# Side-chain replacements at a nanobody–histidine kinase interface

The target is a HAMP domain-containing histidine kinase from a Chitinophagaceae bacterium.

Target sequence: MKNMIAEQQTTSRLFQLVEQLVRSSQPSLTKSHSCVVNDIPEDLLVHTDQEMLSTVISGMLGIAITNAKDSCIRISATMNSNMVNLDLRDYNRFNSYSSASGLRHMQTLVSRIGGTLALVSRRQGEKTIALSFPCRQDAA

Starting nanobody, numbered sequentially along the chain: EVQLVESGGGLVQTGDSLRLSCAASGSTKGIDASAWFRQAPGKQRELVARVLQSGETNYADFAKVRFTISRDTAKQTVYLQMSSLRPEDTAVYYCAVIIDIIEYWGQGTQVTVSS

Computed backbone of the complex, before any changes:
Amino acid sequence: MKNMIAEQQTTSRLFQLVEQLVRSSQPSLTKSHSCVVNDIPEDLLVHTDQEMLSTVISGMLGIAITNAKDSCIRISATMNSNMVNLDLRDYNRFNSYSSASGLRHMQTLVSRIGGTLALVSRRQGEKTIALSFPCRQDAA
Amino acid sequence: EVQLVESGGGLVQTGDSLRLSCAASGSTKGIDASAWFRQAPGKQRELVARVLQSGETNYADFAKVRFTISRDTAKQTVYLQMSSLRPEDTAVYYCAVIIDIIEYWGQGTQVTVSS
């Protein structure tokens, strides 16, 4: 018997989804003297399991909150060839992200939506938590 | 630790085929995802193709018909077969892999397609 879950995939504005999650994180960001700027285009629509996507993005924010100090963190997203790329970039190159093991546990969730999750170190030491997942909508 | 070795690039004519190879070494853990990206002069780096551990693939629109990503898990190698090459495919091609949440990048291999 297949484990078919009665999930509801919905179309949502990614900007609004992330904005709600950022608001929920604001007390923790204040403690670390950091902020999050949501640079996601307001018209970017995604059709996916919204609960699972929210869980993944909340986890990404949690990792950033744990590791970021004195930082401006920018979240951006693009859609290219039916793939959504969502980046959480910490512009303080001195944040090492040594406590990022929580991303490993989220890989299983992300793989269920056909995506990938990774920590990327840029040449100058800046860290990006990068999420990529397919979106099957024709609207970009 | 983890090293990516890219090969197979070069100068070719319009209509030719090339196969790029990217071999990963230095890890006992498996590859969660592999991808090829390209960057033409003055342009942003863009995804060409991706293959997940499950075998699921994703291609950029320009690549869907002409390029094929594949892998050899025994050799920890990912390939990009490029056919019907055009001058607009001229770029530095980069291999990327994700192993244990860390994304590793190769140094890039130049592909140049002349008229």

All structures and binding effects here are model predictions, and experiments might show something different.

## The CDR2 and CDR3 contact patches

The first mutant changes nanobody Arg50 to Phe, Leu52 to Ile and Tyr59 to Trp, all in CDR2, and is predicted to destabilize the complex. In the parent, the best design so far, Arg50 hydrogen-bonds to target Thr116 and Ser132, Leu52 rests on target Gly114, and Tyr59 grazes target Ser81. Phenylalanine cannot supply those hydrogen bonds, but no reliable pose emerges to show which replacement matters.

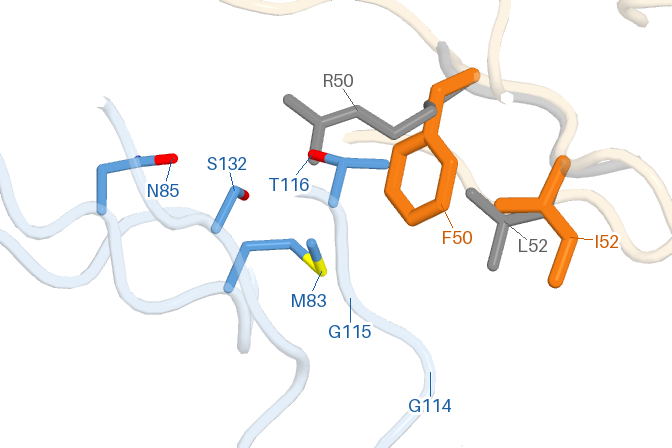
Arg50 to Phe and Leu52 to Ile, overlaid on the parent pose near target Gly114, Thr116 and Ser132, with old side chains gray, new ones orange and target residues blue. Here and below, any dashes link polar atoms that lie close in one sampled model; a bond that most other predictions lack is treated as absent in the text.

Combining Leu52 to Ile with the CDR3 replacements Ile102 to Leu and Glu103 to Trp is also predicted to destabilize the complex. The parent's Ile102 and Glu103 lie along a target strand, brushing Leu119 and packing against Val120, respectively. The mutant cannot be placed with confidence.

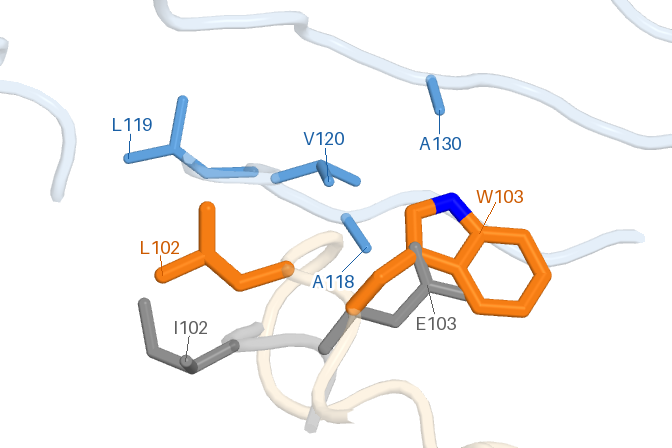
Ile102 to Leu and Glu103 to Trp, overlaid on the parent pose near target Leu119 and Val120.

On its own, Glu103 to Trp is predicted to be destabilizing. The bulky indole may fit poorly where glutamate meets target Val120, although the new geometry is uncertain.

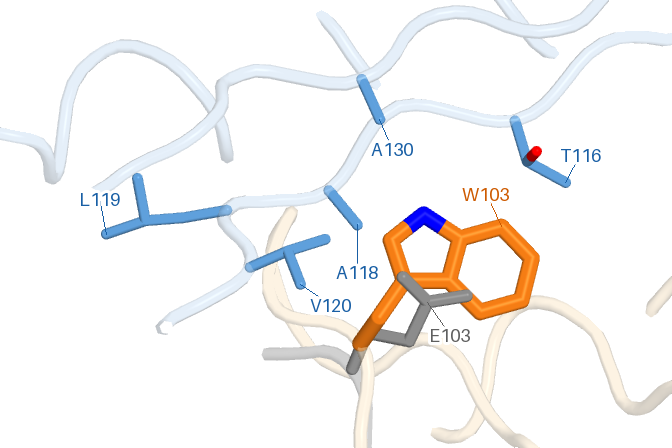
Glu103 to Trp, overlaid on the parent pose near target Ala118 and Val120.

Changing Arg50 to Thr, Tyr59 to Gln and Ile101 to Asp lowers the predicted stability of the complex. Nanobody Ile101 sits against Leu103, Arg104 and Gln107 of a target helix, while its backbone hydrogen-bonds to that of target Leu119. Burying a carboxylate there could be costly, as could shortening Arg50, but no dependable pose is available.

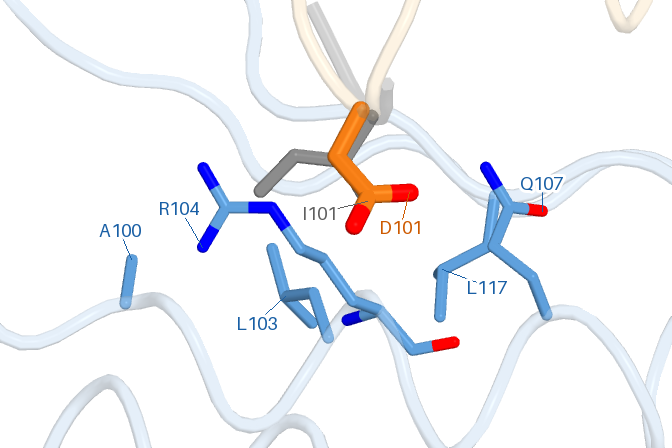
Ile101 to Asp, overlaid on the parent pose near target Leu103, Arg104 and Gln107.

Leu52 to Phe is predicted to destabilize the complex, so the starting sequence remains the parent. The mutant's placement is unresolved, but a rigid ring may be hard to accommodate where leucine meets the target loop at Gly114.

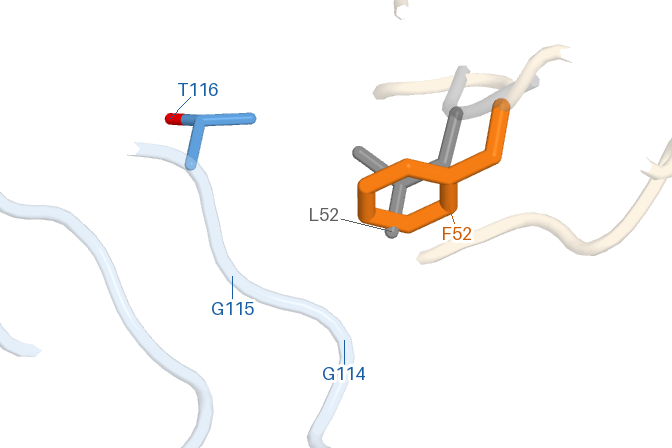
Leu52 to Phe beside target Gly114, Gly115 and Thr116.

Ile101 to Met is predicted to stabilize the complex greatly, and this mutant becomes the parent. Methionine keeps the helix contacts and the backbone bond to target Leu119. Nearby, nanobody Ile102 and Tyr104 gain packing against target Ser121, and Glu103 gains a backbone hydrogen bond to it. A flexible, unbranched side chain plausibly lets CDR3 settle along the strand while still reaching the helix.

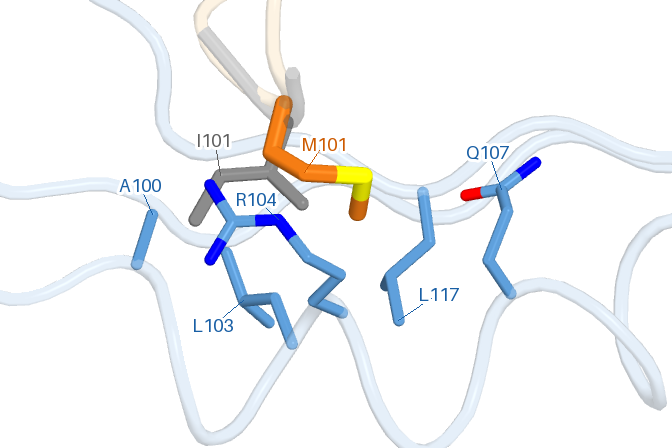
Ile101 to Met beside target Leu103, Arg104 and Gln107.

With Tyr59 to Leu, Met101 to Tyr and Ile102 to Phe, the prediction is a less stable complex. Leu59 only skims target Asn82. Tyr101 reaches target Ala100 and Ser101 but leaves Gln107, and Phe102 retains just a light contact with target Leu119. The nanobody shifts, and its Glu103 loses backbone bonds to target Leu119 and Ser121, suggesting that the rings pry CDR3 partly off the strand.

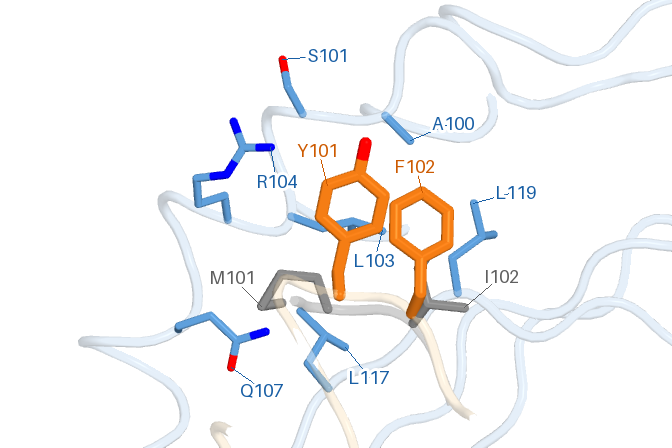
Met101 to Tyr and Ile102 to Phe near target Ala100, Ser101, Gln107 and Leu119.

## Contacts across CDR1, CDR2 and CDR3

Together, Asp32 to Ile, Asn58 to Trp and Glu103 to Trp are predicted to stabilize the complex, and all three are carried forward. In CDR1, Ile32 meets target Gln107, whereas aspartate had no steady partner. Trp58 covers target Ser81 as well as Met83. Trp103 gives up the backbone bonds to the target strand and only grazes Thr116 and Ala118. In the shifted pose, Met101 lies against target Leu103, Leu117 and Ala118. Added nonpolar packing may outweigh the lost bonds, but no replacement can be credited individually, and Trp103 alone was unfavorable in the starting sequence.

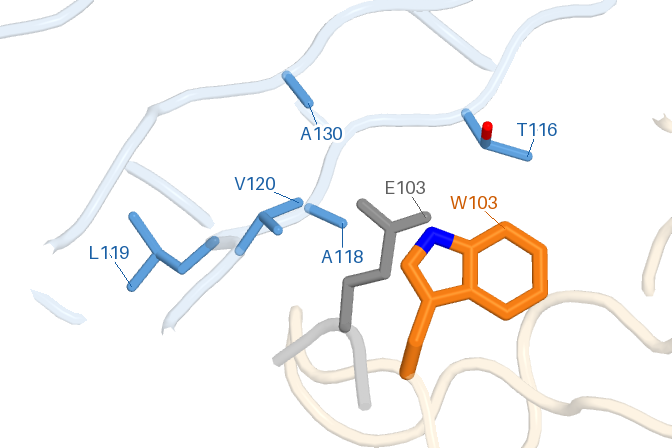
Glu103 to Trp near target Thr116, Ala118 and Val120.

The mutant bearing Trp58 to Asn, Met101 to Ile and Trp103 to Thr is predicted to destabilize the complex severely. It has no credible pose. Because Trp103 makes little contact, the likelier causes are loss of the indole over target Ser81 and Met83 and reversal of the methionine replacement.

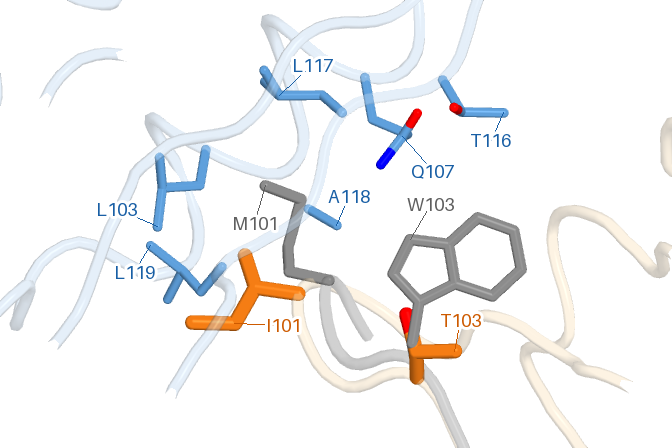
Met101 to Ile and Trp103 to Thr, overlaid on the parent pose near target Leu103, Thr116 and Ala118.

Ile32 to Val, Trp58 to Asn and Met101 to Ile likewise bring a large predicted destabilization. All three alter side chains that pack against the target, and the binding mode becomes uncertain. Retaining Trp103 does not make up for them.

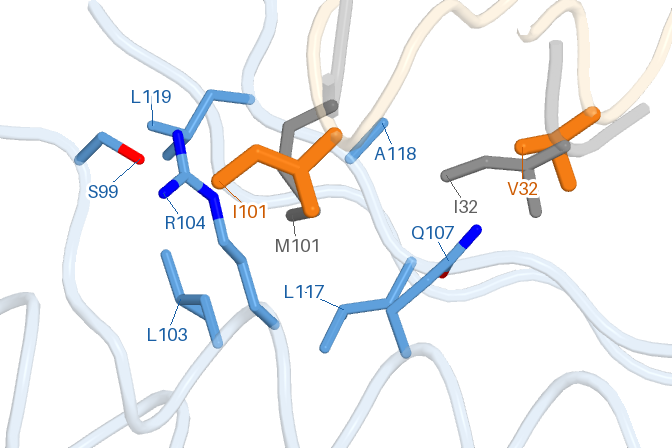
Met101 to Ile and Ile32 to Val near target Leu103, Gln107 and Leu117.

For Leu52 to Lys, Trp58 to His and Met101 to Val, predicted stability again falls sharply. This mutant introduces charge where the parent meets target Gly114, shrinks the ring over target Met83 and shortens the side chain between helix and strand. Each could weaken packing, though no trustworthy pose confirms it.

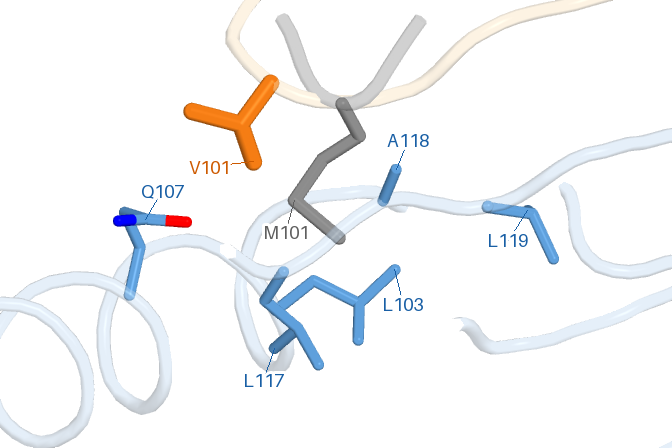
Met101 to Val beside target Leu103, Leu117 and Ala118.

## The target's Gly114 loop and the interface rim

Glu56 to Tyr, in CDR2, is predicted to destabilize the complex. Glutamate only brushes target Ser111 and Gly114, whereas tyrosine packs against Gly114 and Pro134. Nanobody Arg50 also gains contacts with target Met83 and Thr116. These added contacts do not explain the result.

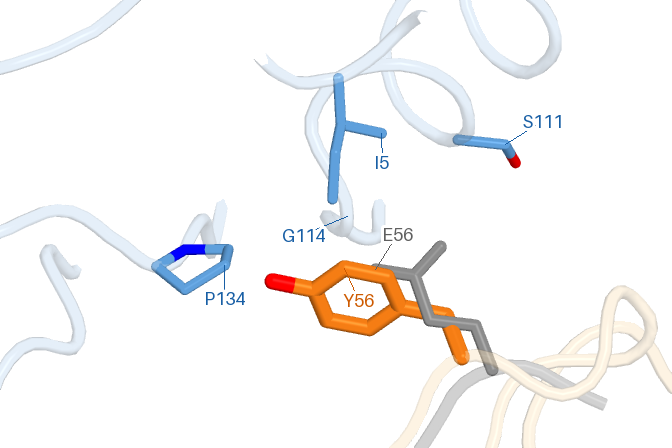
Glu56 to Tyr near target Ser111, Gly114 and Pro134.

Glu56 to Asp leaves predicted stability essentially unchanged, and the parent is retained. The shorter side chain keeps its charge and a glancing contact with target Gly114, consistent with a peripheral site that accepts either acid.

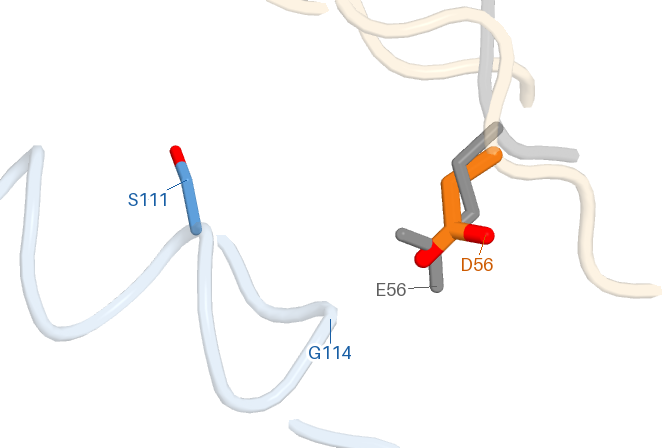
Glu56 to Asp near target Ser111 and Gly114.

In CDR3, Asp100 to Gly is predicted to be destabilizing. A salt bridge to target Arg104 gives way to a backbone hydrogen bond to target Gln107. That bond apparently does not compensate for the charge pair, and glycine may also loosen the loop.

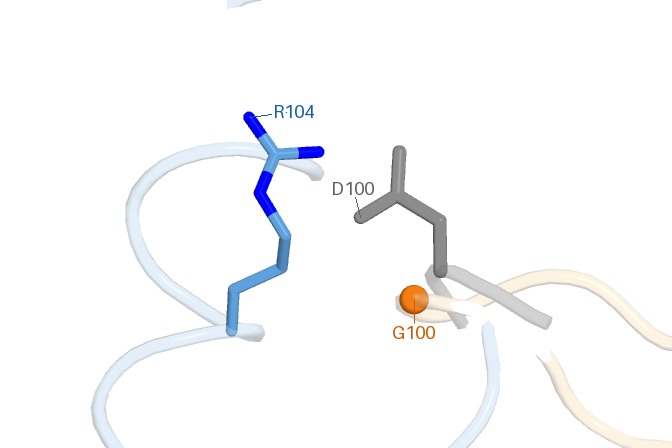
Asp100 to Gly beside target Arg104.

Leu52 to Tyr, Glu56 to Ser and Trp58 to Leu are together predicted to destabilize the complex strongly. The parent's packing against target Gly114, Ser81 and Met83 may suffer from a larger residue at 52 and a smaller one at 58, but the mutant cannot be positioned reliably.

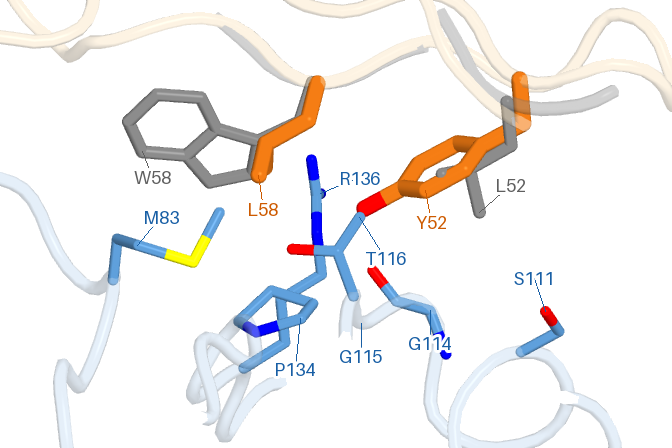
Leu52 to Tyr and Trp58 to Leu, overlaid on the parent pose near target Met83 and Gly114.

Leu52 to Ile alone produces a large predicted destabilization. Both isomers rest on target Gly114, so the contacts offer no explanation. Branching nearer the backbone may fit poorly here, and the earlier phenylalanine result also suggests that nonpolar character is not enough.

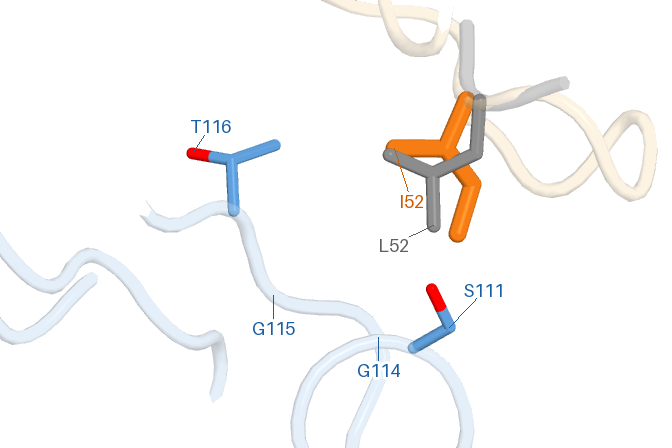
Leu52 to Ile near target Ser111, Gly114 and Gly115.

Lys29 to Gly, in CDR1, is predicted to stabilize the complex and is kept. Neither residue contacts the target steadily, but nanobody Met101 gains packing against target Leu119. The effect is presumably indirect, perhaps arising from glycine's greater backbone freedom.

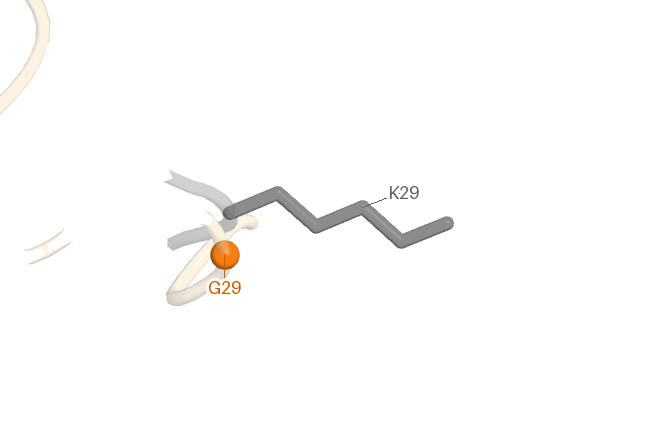
Lys29 to Gly, with no target residue close enough to be drawn.

## The interface as a whole

The best design carries Lys29 to Gly, Asp32 to Ile, Asn58 to Trp, Ile101 to Met and Glu103 to Trp. It is predicted to form a far more stable complex than the starting nanobody, with moderate confidence in the modelled interface.

Final sequence: EVQLVESGGGLVQTGDSLRLSCAASGSTGGIIASAWFRQAPGKQRELVARVLQSGETWYADFAKVRFTISRDTAKQTVYLQMSSLRPEDTAVYYCAVIIDMIWYWGQGTQVTVSS

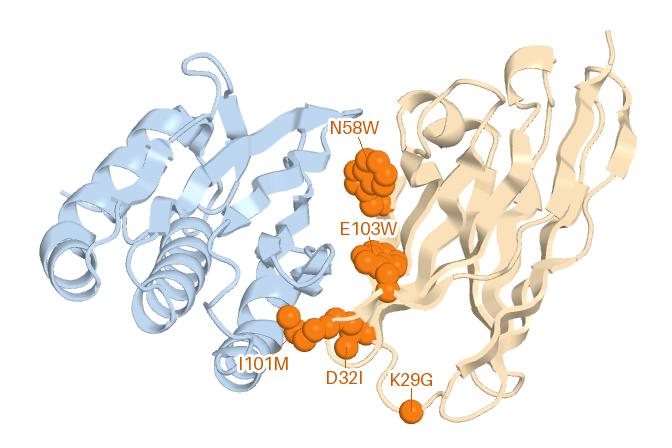
The final complex, with the target pale blue, the nanobody pale orange and side chains that differ from the start shown as orange spheres.

The predictions favor a flexible, unbranched, nonpolar side chain at binder position 101. Methionine there spans the target helix (Leu103, Arg104, Gln107) and strand (Leu117 through Leu119), while its backbone pairs with Leu119. They also favor aspartate at 100, opposite target Arg104, and specifically leucine at 52, against target Gly114. Binder Trp58, over target Ser81 and Met83, is supported only as part of a set with Ile32 and Trp103, while Gly29 appears to help indirectly. Binder Arg50, Asp61 and Ile98 complete the interface at target Gly114, Ser81 and Thr116, respectively, though none is tested alone.

The predictions disfavor isoleucine or phenylalanine at 52, tyrosine in place of an acid at 56, and glycine at 100. Isoleucine at 101 is much less favorable than methionine, and valine, tyrosine and aspartate appear there only in combinations predicted to destabilize the complex.